# Antibody Fv design against a Uma2 family endonuclease

Target, a Uma2 family endonuclease (possibly a single domain of it): MPHFFSDTGPKFRTYAAAGIPVYVLIDRHTKTAHCYTDPVLPGDDPTEACYQTDEKVNLGDPLPLPAPYPTLDTAPFRGD

Starting Fv, with VH and VL each numbered sequentially: VH: EVQLVQSGAEVKKPGESLKISCKGSGYTFTSYGIHWVRQAPGQRLEWMGSIHTESGAPAYNQKFKDRFVFSLDTSVSTAYLQISSLKAEDTAVYYCARLSFTIFDYWGQGTTVTVSS VL: DIQMTQSPSSVSASVGDRVTITCSASQGIGSYLNWYQQKPGKAPKLLIYHASYLQSGVPSRFSGSGSGTDFTLTISSLQPEDFATYYCQYNYGYPYTFGGGTKLEIK

Here is the predicted structure of the unmutated complex.
């Protein structure tokens, strides 16, 4: 189940540490959208938890998501 | 075209070390984790662990936390598996694979390692 | 850790046969299961992901079904190139685990 969030670092590590398999981030600072997958907990240390795969697109481009989710239209998030 | 190309077969004696390379091409190497999978002769595939290709942080299956070291050289888009203090039981084919979303979509051709006296 | 049990361990079949391979998880895993095909001396190739989705380029005679603990790979009409070993793989979280494999042989 994907989680849609905007500009949140604390949720990235919390979700990775909890093993949430798909994490979607709209990053307005970099103007990109990310589908993060492959959560890992290096050395069983929650402060080092991360996602090892970053499927990234520029806002405005379609963002592919894993099954069963459809491709995300990111055009509504573009603020130009 | 996405490719993962591994270094060639190794024949070693017990107690020696080796380092297998896995070079990725045709994609942004640092956007996809590299995973290592072992297959001993006639046995099932075993997931050994992974390495975060942007940071170099490894995560090991607890079964493989001893004598196995994952590392990177991102300047040449290459992941490495180092095995030290080789034992006969380390005889296997070692694969690298890229994880995209939740699937191993591309695999290296495998590196056959034979450890014998 | 999630244990994956495949059955049967081997199947003898003829070209044109319908073949069914099963995979059972030690606890509920939703639909977080992939199927791979491996031919001798080759790396595994993804066939089915998320229990039932067909990978691009894979023939439609392959299908996957199941959720929770019990999963099935079906080949509707066996072709000569389908003789291989088939593995299921749990992929929700660490550690990833593979089933023991089902070797599909020519009768």

All structures here are computed, and the effect of each sequence change is inferred from those predictions, not measured.

## 1. VH F101Q

VH F101Q probably leaves the Fv binding the target more tightly than the starting design does. In CDR-H3, F101 lies against target C35, E55 and the P64–L65–P66 loop, and its backbone hydrogen-bonds to target T37. Glutamine still packs on that loop and adds a hydrogen bond to the P64 backbone, while its own backbone now bonds to target E55.

An amide can satisfy a backbone group that a phenyl ring cannot, which may outweigh the loss of a backbone hydrogen bond between VH H52 and target Q52. This mutant becomes the current lead.

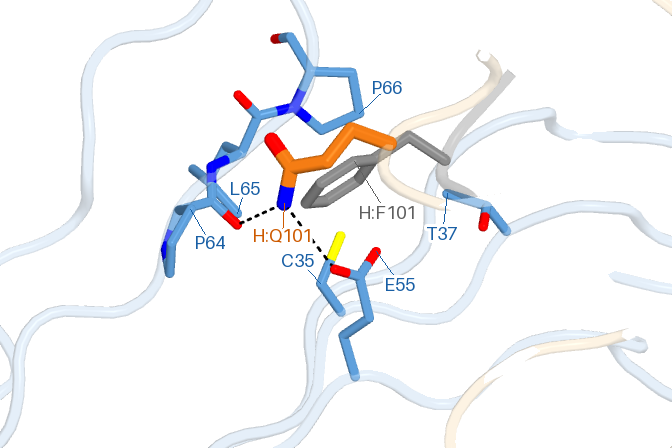
VH F101Q beside target C35, T37, E55 and P64–P66, with the old side chain in gray, the new one in orange and target residues in blue. Each close-up shows one of several predicted models, with close polar atoms joined by dashes; the text follows the consensus of the predictions, so the two can differ.

## 2. VH H52Y

With VH H52Y, the Fv is likely a looser binder than the current lead. The CDR-H2 histidine packs against target Q52. Tyrosine does the same and also reaches target C50, but VL Y92 loses contact with target P21. The larger ring may fit only at a cost elsewhere in the interface, and the change is dropped.

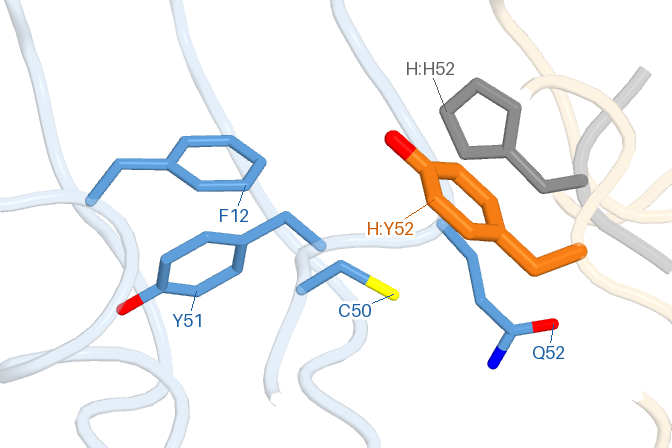
VH H52Y with target F12, C50, Y51 and Q52.

## 3. VH H52N

Comparing VH H52N with the current lead, the predicted advantage goes to the lead by a wide margin. The mutant has no reliable docked model, so its contacts cannot be read. Asparagine keeps some of histidine's hydrogen-bonding ability but lacks the ring that rests on target Q52. Together with H52Y, this suggests that both size and shape matter here. H52 stays.

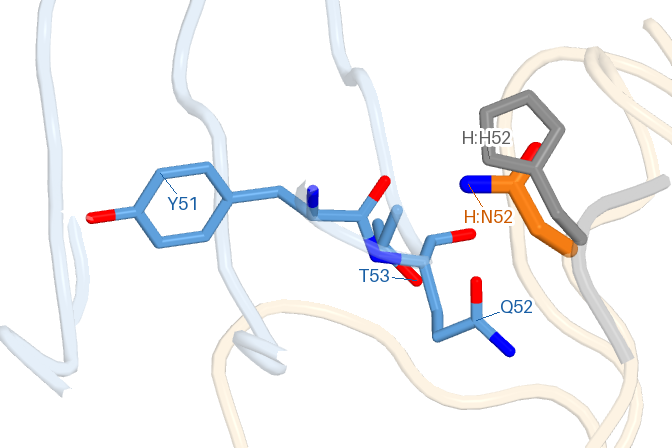
VH H52N laid onto the earlier design's pose, near target Y51, Q52 and T53.

## 4. VH Q101E and T102P

The computed effect of VH Q101E with T102P on binding is strongly detrimental, and no dependable complex emerges. In the current lead, VH Q101 bonds to the target P64 backbone and VH T102 packs on target T37 and P66. Glutamate cannot donate a side-chain hydrogen bond and brings negative charge near target E55. Proline removes a backbone NH and constrains CDR-H3. Either could be responsible, and neither is kept.

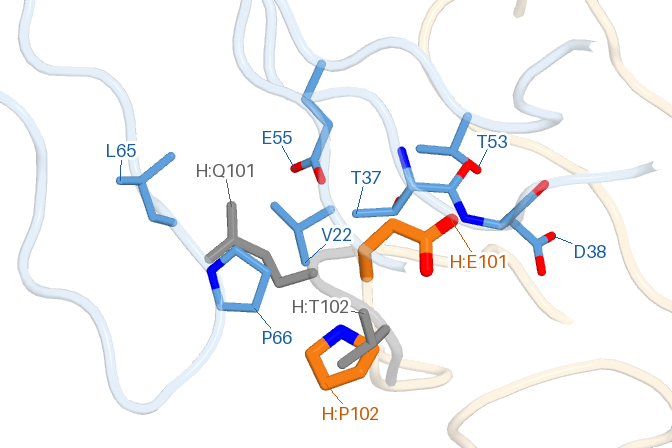
VH Q101E and T102P laid onto the earlier design's pose, with target V22, T37, D38, T53, E55, L65 and P66.

## 5. VH I51L

VH I51L likely leaves complex formation about unaffected. Both isomers only graze target Q52 from CDR-H2, so the swap alters little at the interface. The backbone hydrogen bond between VH G33 and target Q52 disappears without an evident penalty. The current lead keeps I51.

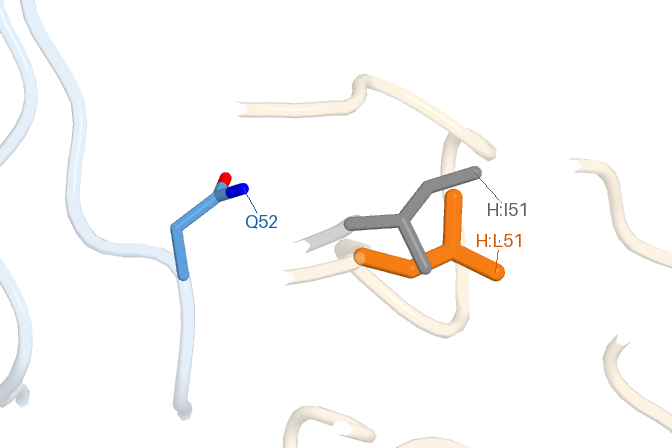
VH I51L next to target Q52.

## 6. VH G33L and S100K

Together, VH G33L and S100K probably leave the Fv binding far less tightly, and the mutant cannot be placed on the target with confidence. G33 in CDR-H1 uses its backbone to hydrogen-bond with target Q52 and T53, a close approach that leucine could obstruct. S100 in CDR-H3 hydrogen-bonds to target E55. Lysine complements that charge but may be too long for the space. The two effects cannot be separated, and both changes are discarded.

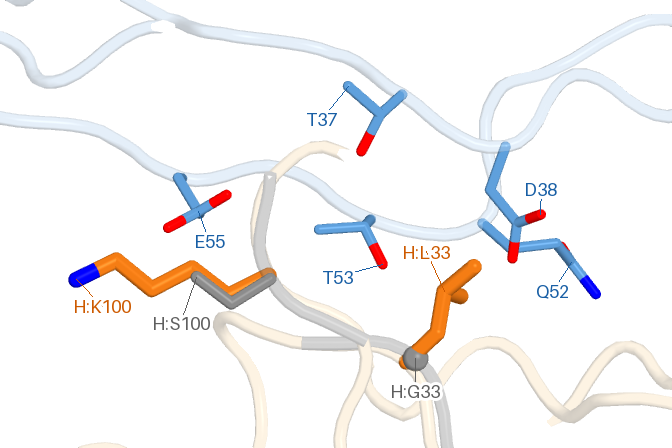
VH G33L and S100K laid onto the earlier design's pose, with target T37, D38, Q52, T53 and E55.

## 7. VH S55L and T102S

The mutant carrying VH S55L and T102S is likely a tighter binder than the current lead. In CDR-H2, S55 has no consistent target contact, whereas leucine just reaches target C50. In CDR-H3, T102 packs on target T37 and P66, and serine trades this for side-chain and backbone hydrogen bonds with target D38.

A hydroxyl suits a carboxylate, and leucine suits a nonpolar cysteine, so either change could contribute. Both enter the current lead.

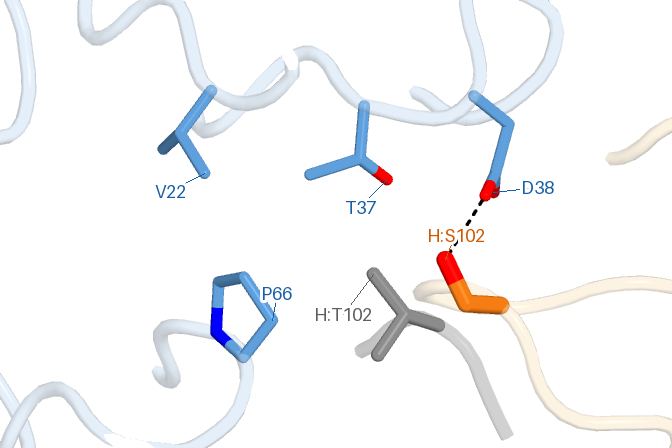
VH T102S with target V22, T37, D38 and P66.

## 8. VH Y32D and VL Y94S

Setting VH Y32D plus VL Y94S against the current lead gives the lead a large predicted advantage. VH Y32 packs on target T53 and E55 and hydrogen-bonds to E55. Aspartate bonds to T53 instead, but sits close to the like-charged target D38. In CDR-L3, Y94 hydrogen-bonds to target Q52, while serine makes no lasting contact.

The Fv shifts, losing the VH S31 bond to target D54 and the VH G33 and H35 bonds to target Q52. Repulsion and lost reach are both plausible causes, and both tyrosines stay.

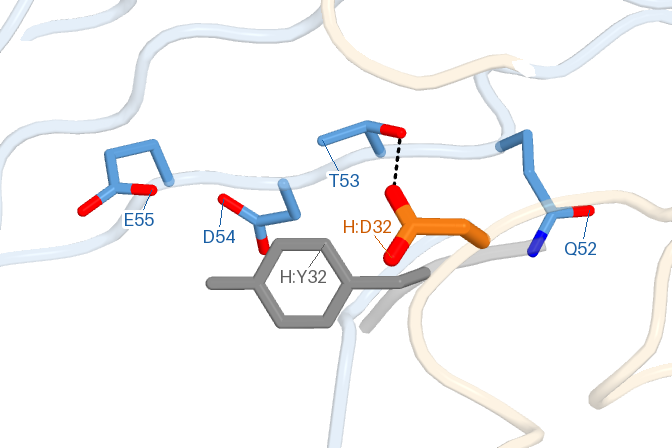
VH Y32D with target Q52, T53, D54 and E55.

## 9. VH Q101V

The predicted effect of VH Q101V on binding is very unfavorable. Valine packs on target P64, L65 and P66, but cannot make glutamine's hydrogen bond to the P64 backbone. Its own backbone bonds to target E55 instead of D38.

Neighboring contacts rearrange too: VH H35 switches from target Q52 to D38, VH S102 loses its backbone bond to D38, and VH A57 leaves target P42. As with phenylalanine, nonpolar packing seems a poor substitute for the amide. Q101 is retained.

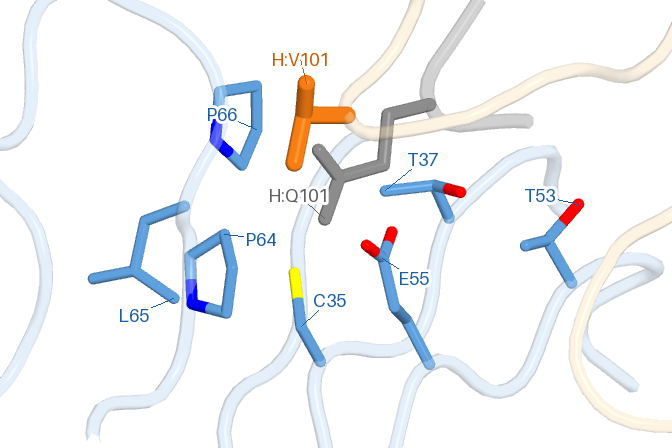
VH Q101V with target C35, T37, T53, E55 and P64–P66.

## 10. VH L55D

VH L55D likely disfavors complex formation strongly, and yields no trustworthy binding pose. Leucine touches target C50 only lightly, and serine was tolerated here earlier, so lost packing hardly explains so large a drop. An added negative charge facing a target rich in acidic residues may be the problem. L55 remains.

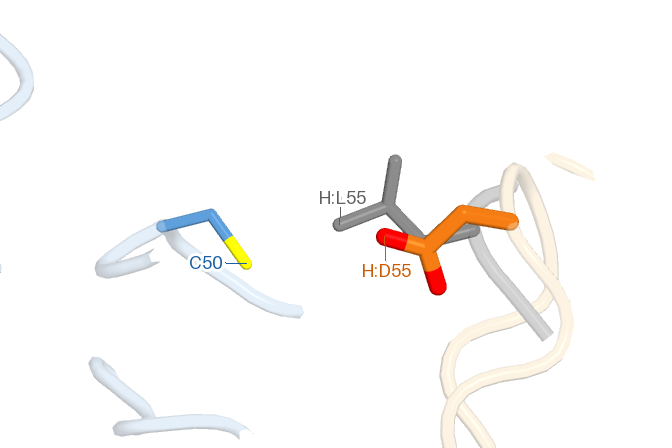
VH L55D laid onto the earlier design's pose, near target C50.

## 11. VH S102D and VL Y53W

VH S102D combined with VL Y53W probably leaves the Fv binding much less tightly, with no convincing docked structure. Aspartate replaces a hydroxyl bonded to target D38 with a carboxylate that would be expected to repel it. In CDR-L2, tryptophan enlarges a ring that lies on target A67 and P68. The charge conflict is the more obvious suspect, but neither change is tested alone. Both are set aside.

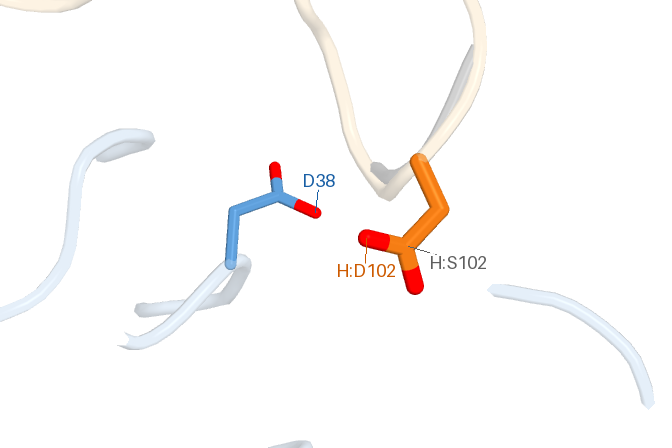
VH S102D laid onto the earlier design's pose, beside target D38.

## 12. VH S102W

With VH S102W, the Fv is likely far looser than the current lead. Tryptophan packs broadly on target P21, V22, T37 and P66, but gives up serine's hydrogen bonds to target D38. The pose moves, separating VH Y32 from target T53 and VH A57 from target P42, while VH H35 turns from target Q52 to D38. The extra packing apparently fails to pay for this rearrangement, and the change is not adopted.

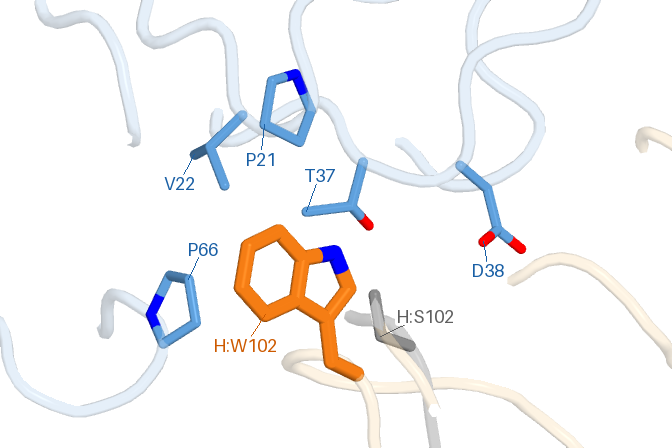
VH S102W with target P21, V22, T37, D38 and P66.

## 13. VH Y32H and H52Y

Between VH Y32H with H52Y and the current lead, predicted binding favors the lead. Histidine at VH 32 only brushes target Q52, T53 and E55, losing tyrosine's packing and its hydrogen bond to E55. Tyrosine at VH 52 packs on target C50, Y51 and Q52, but forfeits histidine's bond to the Y51 backbone. H52Y was already unfavorable alone, so the cost of Y32H is uncertain. Neither is carried forward.

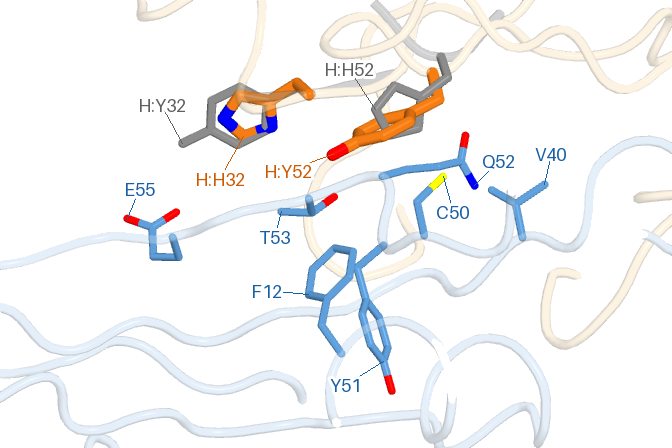
VH H52Y and Y32H with target F12, V40, C50, Y51, Q52, T53 and E55.

## 14. VH Y32S and Q101K

The modelled effect of VH Y32S with Q101K on binding is severely detrimental. Serine at VH 32 makes only glancing contact with target Q52 and T53 and no longer reaches E55. Lysine forms a salt bridge with target E55 and still touches P66, but loses the P64 backbone bond and the L65 packing. VH S100 also lets go of target E55. The salt bridge does not appear to offset the combined losses, so the current lead stands.

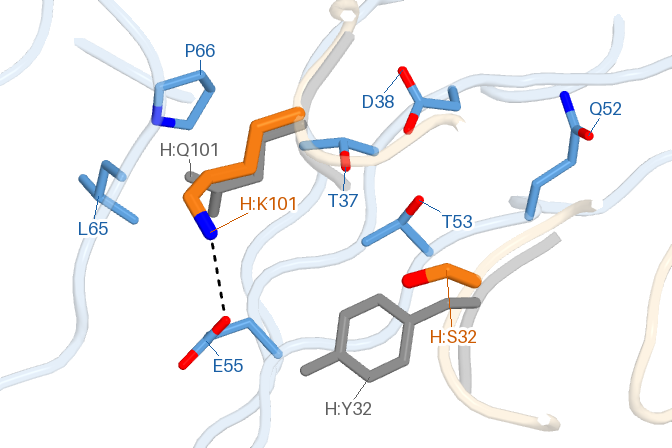
VH Q101K and Y32S with target T37, D38, Q52, T53, E55, L65 and P66.

## 15. VH S31G and S100D

VH S31G with S100D likely works heavily against complex formation. S31 in CDR-H1 packs on target D54 and pairs with its backbone, whereas glycine only skims target Q52 and T53. Aspartate at VH 100 loses serine's hydrogen bond to target E55 and ends up at the edge of target D38.

The Fv repositions, breaking the VH Y32 contacts with target E55 and the VH G33 bond to target Q52. A more flexible CDR-H1 or an acid among target acids could drive this. Both serines are kept.

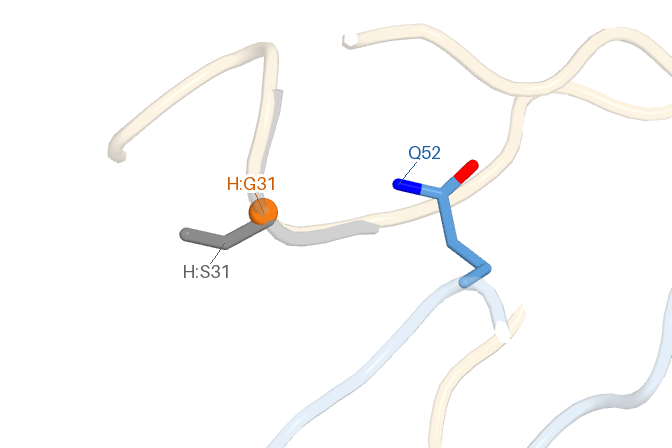
VH S31G near target Q52, with the old binder laid onto the new pose.

## 16. VH S50D and Q101F

The pair VH S50D and Q101F probably leaves the Fv binding less tightly. At VH 50 in CDR-H2, serine and aspartate alike make only marginal contact with target Q52. Phenylalanine at VH 101 keeps the backbone bond to target D38 and packs on target C35, T37, E55 and P64–P66, but lacks the hydrogen bond to P64. This agrees with the first mutant's preference for glutamine, although the new charge may also contribute. The current lead is unchanged.

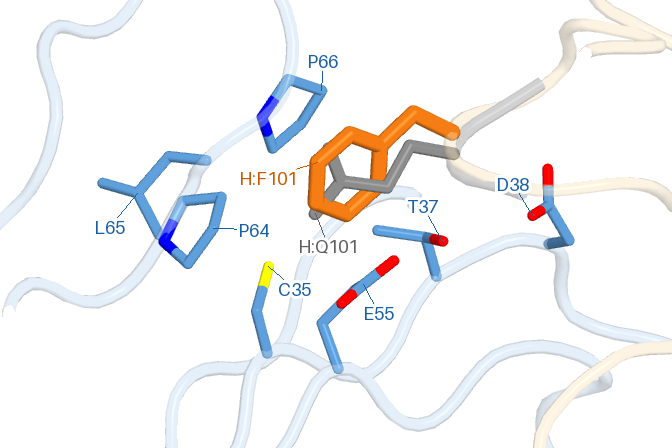
VH Q101F with target C35, T37, D38, E55 and P64–P66.

## 17. VH S102Y and I103K

The mutant with VH S102Y and I103K is likely tighter than the current lead. Tyrosine gives up serine's side-chain bond to target D38 but keeps the backbone one, packs on target P21, T37 and D38, and hydrogen-bonds to the P21 backbone. Unlike tryptophan, it adds packing while preserving the hold on D38. VH L99 gains contact with target Q52, while VH S100 and Q101 lose their contacts with target E55.

Neither isoleucine nor lysine at VH 103 has a persistent target contact. Tyrosine is therefore the more visible explanation, but lysine's charge could also help near an acidic surface. Both changes are kept.

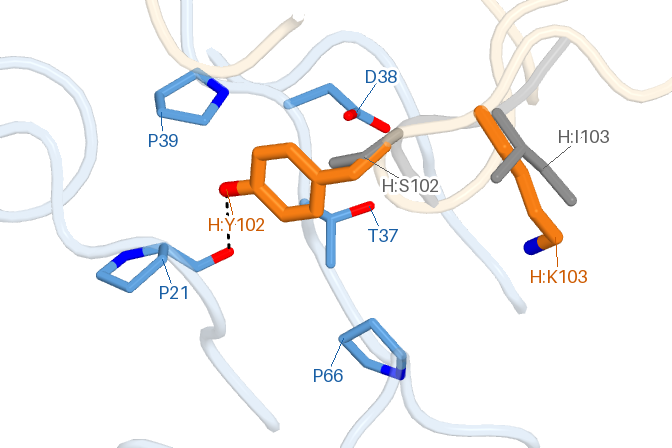
VH S102Y and I103K with target P21, T37, D38, P39 and P66.

## The final design and what the target favors

The last mutant is the best design overall. It differs from the start by VH S55L, F101Q, T102Y and I103K, has a confidently modelled interface, and is predicted to bind far better.

Final sequence: VH: EVQLVQSGAEVKKPGESLKISCKGSGYTFTSYGIHWVRQAPGQRLEWMGSIHTELGAPAYNQKFKDRFVFSLDTSVSTAYLQISSLKAEDTAVYYCARLSQYKFDYWGQGTTVTVSS VL: DIQMTQSPSSVSASVGDRVTITCSASQGIGSYLNWYQQKPGKAPKLLIYHASYLQSGVPSRFSGSGSGTDFTLTISSLQPEDFATYYCQYNYGYPYTFGGGTKLEIK

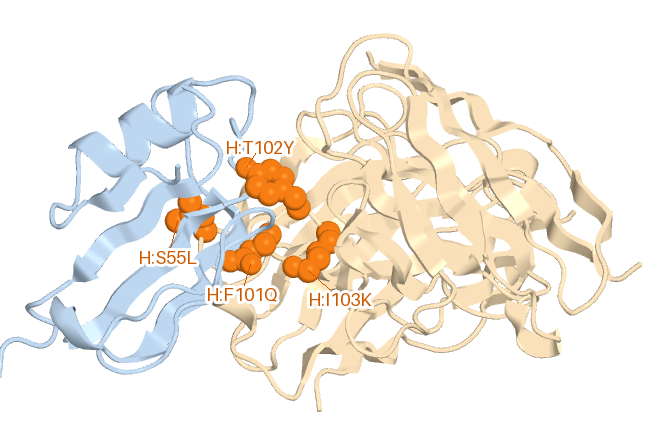
The whole final complex, with the target in pale blue, the binder in pale orange and side chains that differ from the start as orange spheres.

The predictions favor CDR-H3 side chains that combine packing with a hydrogen bond to the target's backbone. Glutamine at VH 101 does this at target P64–P66, and tyrosine at VH 102, tested alongside K103, does it at target P21. The backbones of both VH residues hold target D38.

Along target C50–E55, the favored arrangement keeps VH S31 and G33 paired with the target backbone, VH Y32 on target T53 and E55, and a histidine ring at VH 52. VH H35 and VL Y94 hydrogen-bond to target Q52, and VH L55 offers a nonpolar surface to target C50. VL Y49, H50 and Y53 cover the target A67–P68 loop with rings, though their contribution is not tested separately.

The predictions argue against adding acidic residues to a surface that faces target D38, D54 and E55. Every mutant that does so fares worse, although only VH L55D isolates the change. They also disfavor extra packing that costs hydrogen bonds or displaces the Fv, as with phenylalanine at VH 101 or tryptophan at VH 102.